The target is an MmcQ/YjbR family DNA-binding protein from Actinomycetospora, possibly just one domain of it. The site combines an arginine-rich surface with hydrophobic and acidic side chains, spread over strands, loops and a short helical stretch.

Target sequence: MATIEDVLSLGSSLERSYPVHVRRCLKFRVGQIVYVAFSLDETVMGFAFPKEERAALVAAQPDRFRLPRASELRFHWVEADLATLDPVEAREFVVDAWRMVVPKKLTRAYDLAHPHGPG

Starting antibody Fv: VH: QVQLQESGGDLVKPGGSLRLSCAASGFTSKYDYDNWVRQAPGKGLEWLSSILNDGSDINYADSVKGRFTISRDNAKNSLYLQMNSLRAEDTAVYYCARDDTESWFGIYFLYWGQGTLVTVSS VL: QSALTQPPSASGSPGQSVTISCTGTSSDIGGRNFVSWYQQHPGKAPKLMIYEDSMRPSGVPDRFSGSKSGNTASLTVSGLQAEDEADYFCSSNINEEYLVFGGGTKLTVL

Predicted starting complex, target first:
């Protein structure tokens, strides 16, 4: 079962990434772009995810993932219940979300340094 | 249905103090923020302060930090703004407003009170 | 905080459409920040007309529509009616936290 503690170090260590609290909710940003955010009770992780692929993800695993509210559907974004994720897959979602918000040069450098993923 | 009503606006001399109240009823979500927003005569809106409904998170705009204090009394379902060291530029209609904390990306005020006028003048 | 720029006035005849612009920067409207629009009749509290760029609260007619492109948000009022005569304010977040408002646009129905 994943928690914020399983991904928190990635929010500060990924290139150009920093964690912040906005209205008490933890978020990971690159510049002004939020790519991961957590609900106030820390049970839900929202994260950048291709909007072209998320309907299939939610349909395949509706007890783990859900679409954001209607007004947010225009963003590349999806929500997961943290308790339904294992820590390894939670970290992989965080890194994939980060890849969506940085130049490919940085993602290639990361991949070369981490050939087996974030661990 | 959320309903908000302000009271306590008055004429006050510079350097004076005033306490505004906002009677609130109804609930929208577990984590609603209540806010104070003001509008100087003929001008736009300025956000001043917010407080989470359990009192655990309080924020202030730089223009009022150190002079204004937001608070709640949940037993009375009331929001307060204590304004000290008032200045002429604090002359405005003061509104209480409530926002929806469930949005990932935005703040907006669905519920507003009717406003109460504060005039700071010699 | 960045000021949001609105035209000071706009006008149209009954039945026409009017678009009110709200221009900011990449730090507010141009970022991943939502825009909201408020209507204010004289002596009344602001009323939320559009939230989250383009969504309407319950009870707001669909002739009010919002959009955003780049650093500019737009409110379009179609099928103008006399009661639409009011001030209109845009707002945006900065970093999902701060709210800034535009200076307002007075809409006159001719």
């Amino acid at each position: 079962m994943a928690t914020i503690e399983d991904v928190l170090s990635l929010g500060s260590s990924l290139e150009r990434s920093y964690p912040v609290h906005v209205r008490r909710c933890l978020k990971f940003r690159v510049g002004q772009i939020v790519y991961v955010a957590f609900s106030l009770d820390e049970t839900v992780m929202g994260f950048a995810f291709p909007k072209e692929e998320r309907a299939a993800l939610v349909a395949a695993q509706p007890d783990r993932f859900r679409l954001p509210r209607a007004s947010e559907l225009r963003f590349h974004w999806v929500e997961a219940d943290l308790a339904t994720l294992d820590p390894v897959e939670a970290r992989e979602f965080v890194v994939d979300a980060w890849r969506m918000v940085v130049p490919k040069k940085l993602t290639r450098a990361y991949d070369l340094a981490h050939p087996h993923g974030p661990g | 249905q959320v309903q908000l009503q302000e009271s306590g606006g008055d004429l006050v001399k510079p350097g004076g103090s005033l306490r505004l109240s906002c009677a609130a009823s109804g609930f929208t979500s577990k984590y609603d923020y209540d806010n104070w927003v003001r509008q100087a005569p003929g001008k736009g809106l300025e956000w001043l302060s917010s407080i989470l409904n359990d009192g655990s998170d309080i924020n202030y705009a730089d223009s009022v930090k150190g002079r204004f204090t937001i608070s709640r009394d949940n037993a009375k379902n009331s929001l307060y703004l204590q304004m000290n060291s008032l200045r002429a530029e604090d002359t405005a209609v003061y509104y209480c407003a409530r926002d929806d904390t469930e949005s990932w990306f935005g703040i907006y005020f669905l519920y507003w009170g009717q406003g109460t006028l504060v005039t700071v003048s010699s | 905080q960045s000021a949001l720029t609105q035209p000071p006035s706009a006008s149209g005849s009954p039945g026409q459409s009017v678009t009110i612009s709200c221009t900011g920067t990449s730090s507010d409207i141009g970022g991943r920040n939502f825009v909201s629009w408020y209507q204010q009749h004289p002596g009344k509290a602001p009323k939320l007309m559009i939230y989250e760029d383009s969504m309407r609260p319950s009870g707001v007619p669909d002739r009010f529509s919002g959009s955003k492109s780049g650093n500019t948000a737009s409110l379009t009022v179609s099928g103008l009616q006399a009661e639409d005569e009011a001030d209109y304010f845009c707002s945006s977040n900065i970093n999902e936290e701060y709210l800034v408002f535009g200076g307002g646009t007075k809409l006159t129905v001719l």

Binder residues carry H: for the heavy chain or L: for the light chain, numbered sequentially along each, while target residues have no prefix. Every structure and binding outcome here comes from computation, not experiment. Each candidate is made from, and compared with, the working design, meaning the best so far.

## Candidate 1: CDR-H3

What happens when H:T101K and H:W104F are made together?

The candidate scores below the starting design and cannot be placed reliably on the target. H:T101 only grazes R23, but H:W104 lies against a broad patch including A37, F38, V44 and W77 and hydrogen-bonds to E79. A smaller ring or a new positive charge near arginine could be responsible, and the pair cannot tell us which.

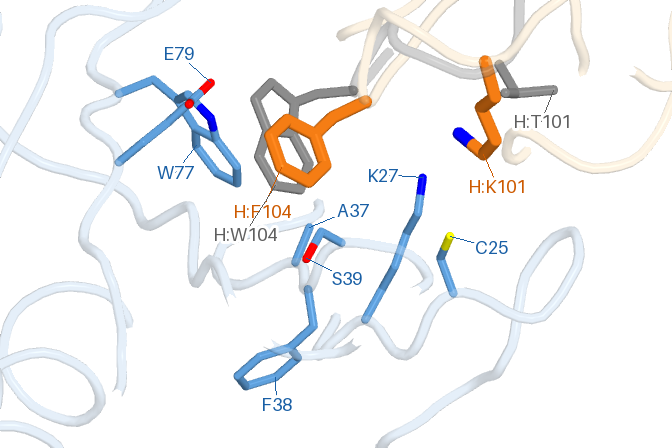
H:W104F and H:T101K near target K27, A37, F38, W77 and E79, with old side chains gray, new ones orange and target residues blue. Dashes in these pictures mark polar contacts in a single prediction; the text follows the consensus of the predictions, so the two can differ.

## Candidate 2: CDR-L1 and CDR-L3

How do L:S27T and L:E96T fare?

They give a poorer predicted binder, with no trustworthy pose. L:S27 hardly reaches target Q32, whereas L:E96 forms a salt bridge with R29 and rests on V34. Short, neutral threonine cannot make that bridge, though neither mutation is tested alone.

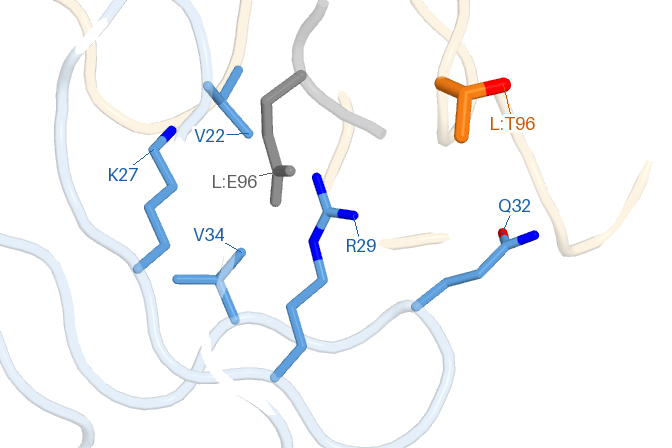
L:E96T laid onto the earlier pose, near target V22, K27, R29 and V34.

## Candidate 3: CDR-L2

What does L:E52P do?

It scores about level with the working design and is not kept. The glutamate's salt bridge to R69 and hydrogen bond to S71 disappear, proline makes no stable contact, and L:R32 loses its hydrogen bond to the V34 backbone. Removing a negative charge close to E72 may offset these losses.

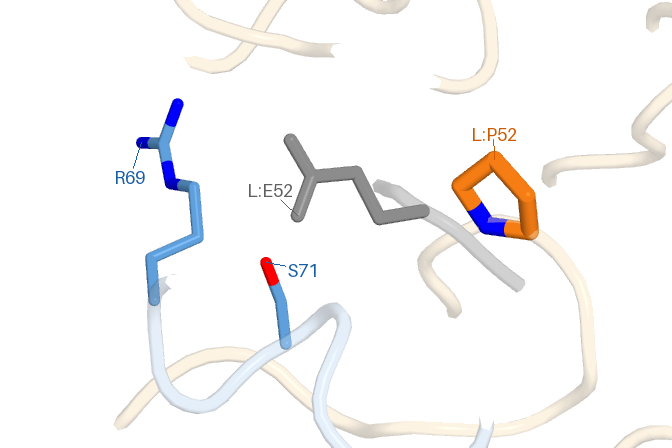
L:E52P beside target R69 and S71.

## Candidate 4: CDR-H3

What is the effect of H:D99P?

The modelled interface deteriorates, and the pose becomes uncertain. The aspartate forms a salt bridge with R23. Proline removes it, but also restricts the backbone and lacks an amide hydrogen, so it may disturb the shape of the loop.

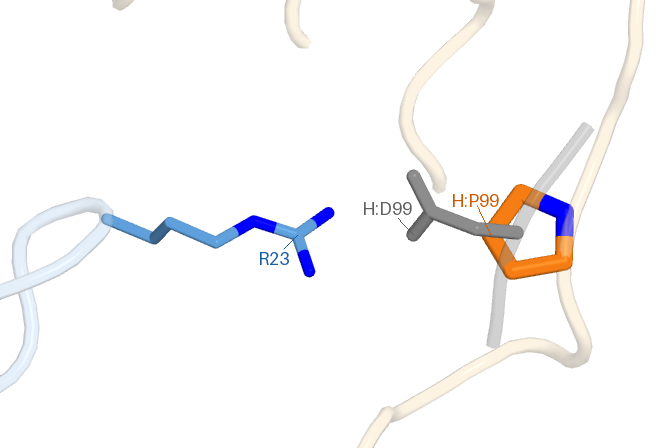
H:D99P laid onto the earlier pose, beside target R23.

## Candidate 5: CDR-H2 and CDR-H3

Where does combining H:L52M with H:F105V lead?

This candidate scores below the working design and has no dependable pose. H:L52 merely brushes R24 and L40, while the H:F105 ring sits against E72, F75 and W77. Valine probably covers that aromatic surface less well, but the methionine may contribute too.

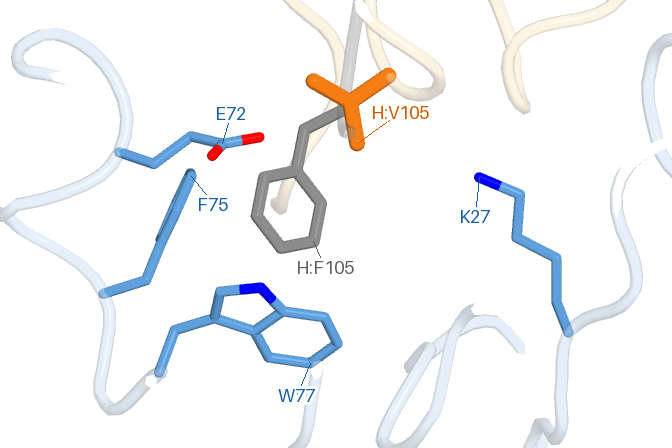
H:F105V near target K27, E72, F75 and W77.

## Candidate 6: CDR-H2

How does H:L52A compare?

The modelled interface improves greatly, and this becomes the working design. Alanine packs against R24, which leucine scarcely reached, and neighbouring H:N53 gains a hydrogen bond to the same arginine. Farther away, L:F34 picks up S71 and L:D53 loses its packing against R74. The smaller side chain probably lets the loop settle more closely around R24.

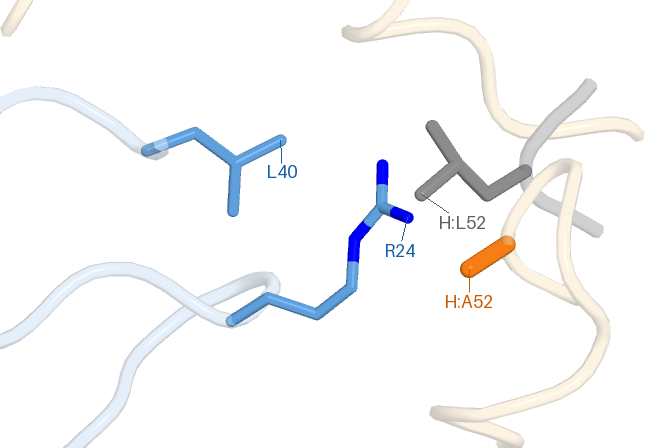
H:L52A beside target R24 and L40.

## Candidate 7: CDR-L2

What follows from L:E52Q?

The candidate is a far poorer predicted binder, without a reliable pose. Glutamine has nearly the shape of the glutamate that bonds to R69 and S71, but no charge for the salt bridge. That bridge may matter more in the current working design than when proline was tolerated here, although the contacts do not fully explain the contrast.

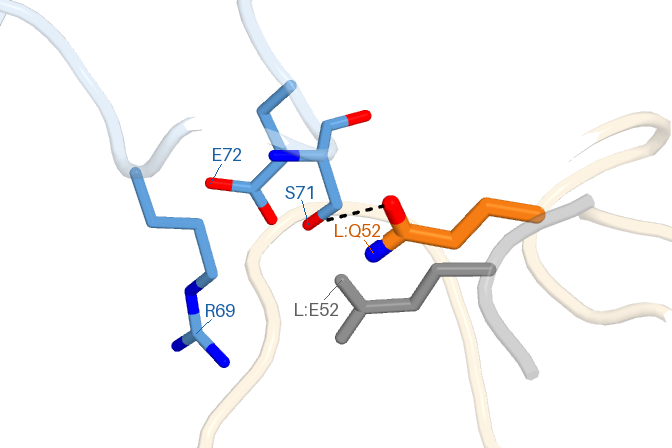
L:E52Q near target R69, S71 and E72.

## Candidate 8: CDR-H1

How does the design respond to H:Y33N?

It scores below the working design. The tyrosine now lies against R23 and hydrogen-bonds to R24, and asparagine keeps only the R23 contact. H:D54 gains packing on R24 and H:D57 bonds to the backbone of both arginines, yet these gains apparently cannot replace the ring and its reach.

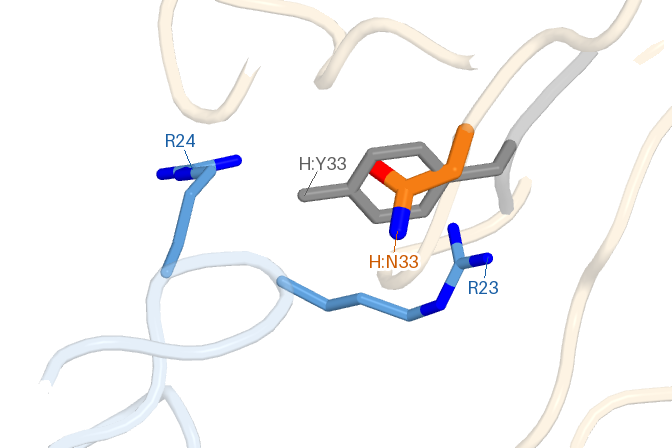
H:Y33N beside target R23 and R24.

## Candidate 9: CDR-H3

What changes with H:E102W?

The result is a poorer predicted binder. The glutamate makes only glancing contact with R69, and the tryptophan variant adds a hydrogen bond to it through the binder's backbone. The contacts do not explain the decline, though a bulky ring that finds nothing to pack against may be a burden.

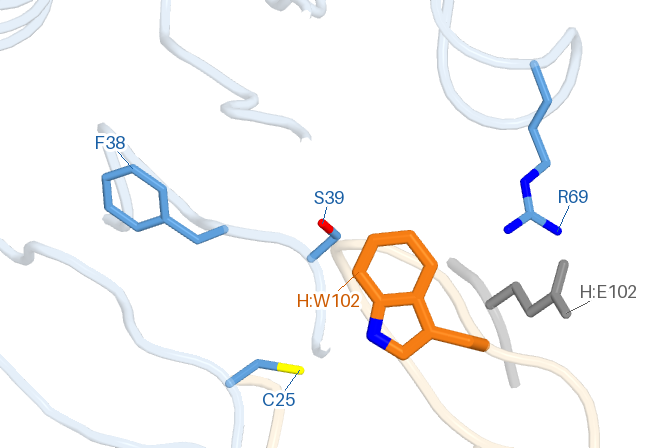
H:E102W near target C25, F38, S39 and R69.

## Candidate 10: CDR-L1

What comes of L:R32Q?

It scores above the working design and replaces it. Glutamine keeps the arginine's hydrogen bond to the V34 backbone and its contact with F75, while adding packing on I33 and V34. The backbones of L:G31 and L:N33 now bond to R74, and H:F105 reaches V34. A shorter, neutral side chain plausibly suits this hydrophobic patch and lets the loop approach the positive R74.

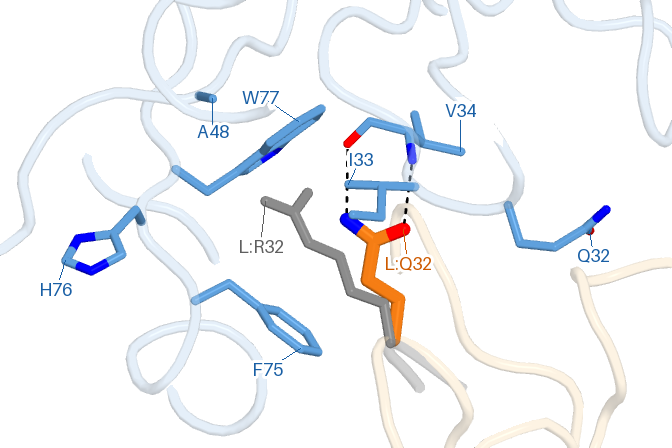
L:R32Q among target I33, V34, F75 and W77.

## Candidate 11: CDR-H3

How does H:D99N perform?

The modelled interface holds roughly steady, so the aspartate stays. Asparagine gives up the salt bridge and only skims R23. The charge therefore seems dispensable here, which suggests that proline's earlier cost came from its effect on the loop.

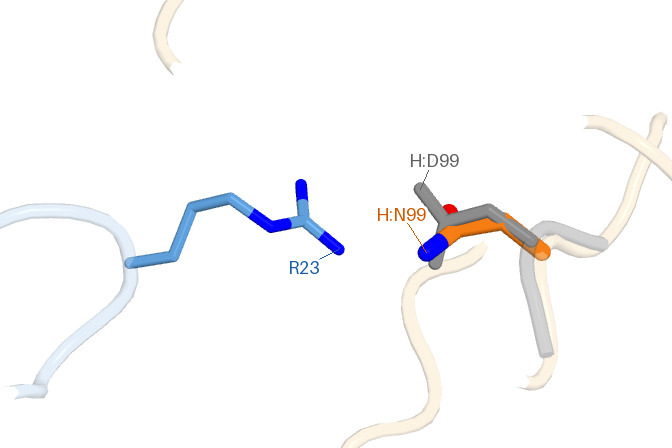
H:D99N beside target R23.

## Candidate 12: CDR-H2

What happens with H:A52T?

The modelled interface deteriorates sharply. Threonine fails to keep alanine's contact with R24, and the distant bond from L:G31 to R74 is lost as well. Since leucine also does much worse than alanine, the likely lesson is that this position has little room, and even a small branched side chain can shift the fit.

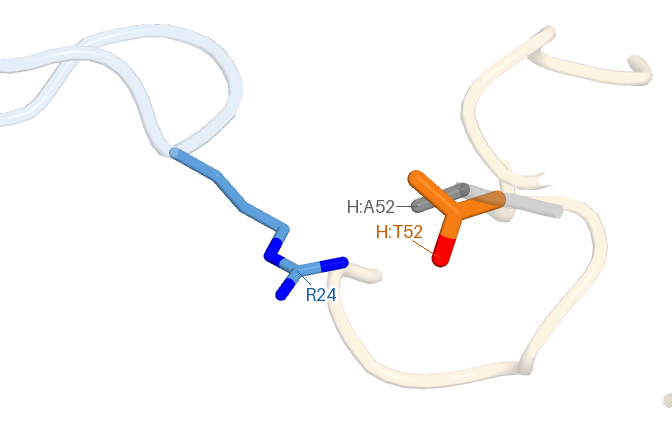
H:A52T beside target R24.

## Candidate 13: CDR-H3

Where do H:E102L and H:W104F leave the design?

The pair scores about the same as the working design and is set aside. Leucine, like glutamate, hardly meets R69. Phenylalanine keeps the backbone hydrogen bonds to K27 and E72 and packs on A37, F38, S39 and E79, but loses packing on V44, G46, E72 and W77 and the hydrogen bond to E79. At least in this combination, the smaller ring appears sufficient.

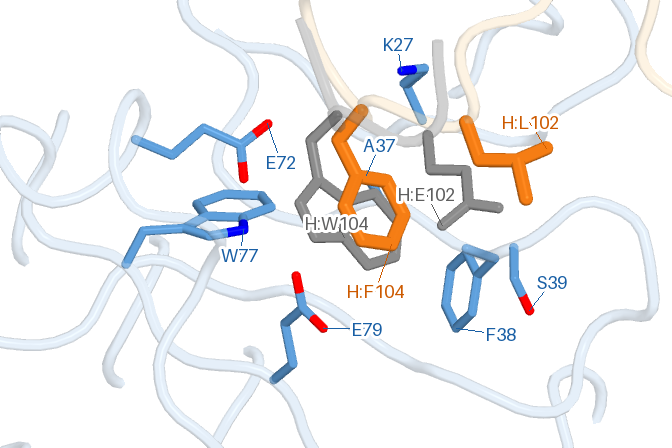
H:W104F and H:E102L near target K27, A37, F38, E72, W77 and E79.

## Candidate 14: CDR-H2

What is the result of H:D54E?

Predicted binding is essentially unchanged, and the mutation is not carried forward. The longer acid preserves the salt bridge to R24 and adds packing against it. H:Y33 also bonds to the R23 backbone and L:N95 meets target Q32, with no net benefit. Either acid seems able to serve R24.

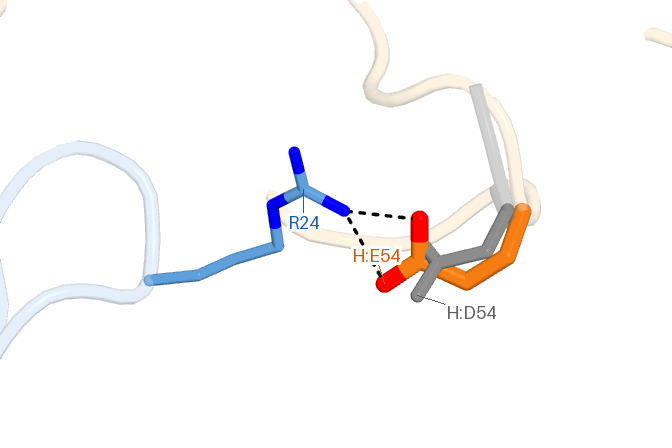
H:D54E beside target R24.

## Candidate 15: CDR-L2

How does L:E52T turn out?

It scores below the working design. Threonine trades the R69 and S71 contacts for a backbone hydrogen bond to R74 and packing on F75. L:N95 gains packing on R29, but L:G31 and L:N33 lose R74, and L:F34 loses S71. This suggests that the glutamate helps hold the current light-chain position.

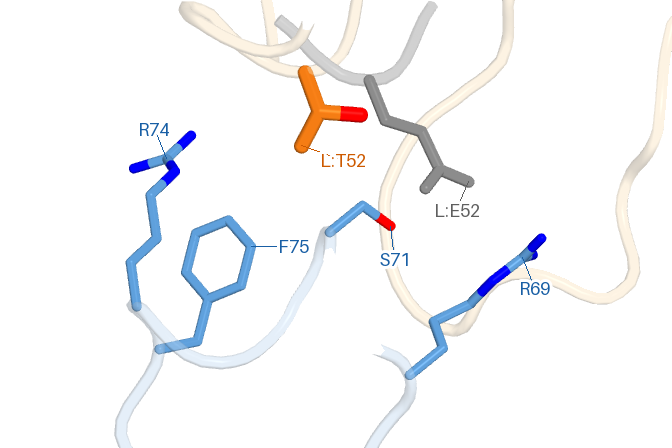
L:E52T among target R69, S71, R74 and F75.

## Candidate 16: CDR-H2 and CDR-L2

What do H:D54Y and L:E52I do together?

The candidate scores far below the working design. Tyrosine makes no lasting contact where aspartate paired with R24, and isoleucine touches F75 instead of R69 and S71. H:A52 also loses R24, L:G31 loses R74 and L:Q32 loses F75. Removing salt bridges from both chains probably loosens the fit, though the cost cannot be divided between the mutations.

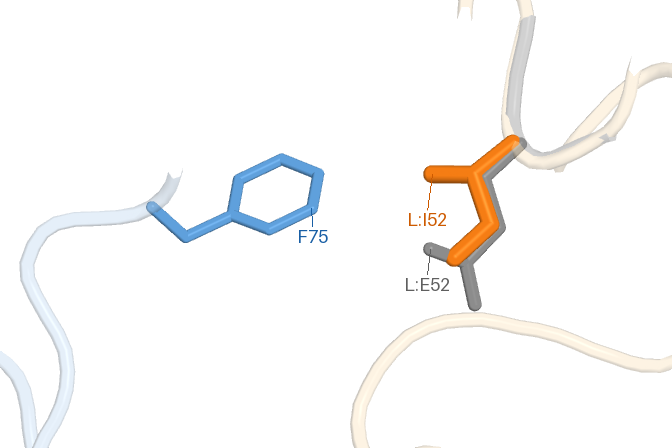
L:E52I beside target F75, with the old binder laid onto the new pose.

## Candidate 17: CDR-H3 and CDR-L3

How does the pairing of H:W104F and L:E96Q fare?

It is a better predicted binder and becomes the working design. Phenylalanine keeps the backbone bond to K27 and packs on A37, F38, W77 and E79, a smaller footprint than tryptophan's. L:E96, which by now touches V22 and pairs with K27, gives way to a glutamine that hydrogen-bonds to R29, and L:N95 gains contact with target Q32. The two changes may let the loops sit more comfortably, but neither can be credited alone.

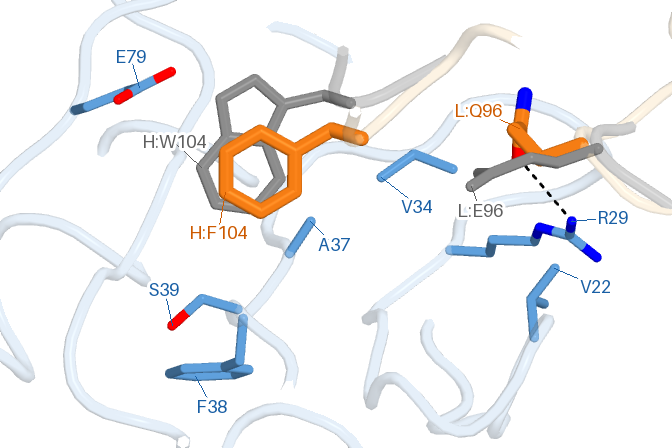
H:W104F and L:E96Q near target V22, R29, V34, A37, F38 and E79.

## What the predictions favor

The best design overall is candidate 17, which carries H:L52A, H:W104F, L:R32Q and L:E96Q. It scores far above the start, and its interface is predicted with confidence.

Final sequence: VH: QVQLQESGGDLVKPGGSLRLSCAASGFTSKYDYDNWVRQAPGKGLEWLSSIANDGSDINYADSVKGRFTISRDNAKNSLYLQMNSLRAEDTAVYYCARDDTESFFGIYFLYWGQGTLVTVSS VL: QSALTQPPSASGSPGQSVTISCTGTSSDIGGQNFVSWYQQHPGKAPKLMIYEDSMRPSGVPDRFSGSKSGNTASLTVSGLQAEDEADYFCSSNINQEYLVFGGGTKLTVL

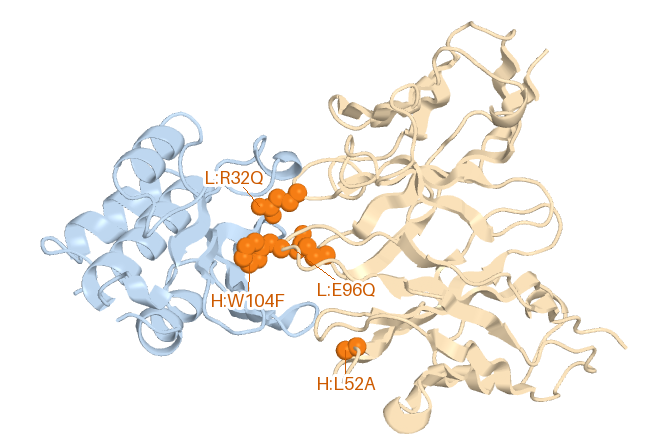
The whole final complex, with the target pale blue, the binder pale orange and side chains that differ from the start as orange spheres.

The predictions favor aromatic rings on the target's hydrophobic surface. Either phenylalanine or tryptophan can serve at H:104 against A37, F38 and W77, depending on the accompanying mutations, while H:F105 and L:F34 cover F75 and its neighbours.

Around R23 and R24, they favor tiny alanine at H:52, tyrosine at H:33 and an acid of either length at H:54. H:D99 pairs with R23, though asparagine does about as well. On the light chain, they favor glutamate at L:52 for R69 and S71, and neutral glutamine at L:32 against I33, V34 and F75. R29 is met by a hydrogen bond from L:Q96 and a salt bridge from L:E97.

The changes to avoid, by these predictions, are larger or branched side chains at H:52, asparagine at H:33, proline at H:99, tryptophan at H:102 and, in the improved designs, loss of the acid at L:52. Added contacts alone do not ensure better predicted binding, and both single mutations that help make a side chain smaller.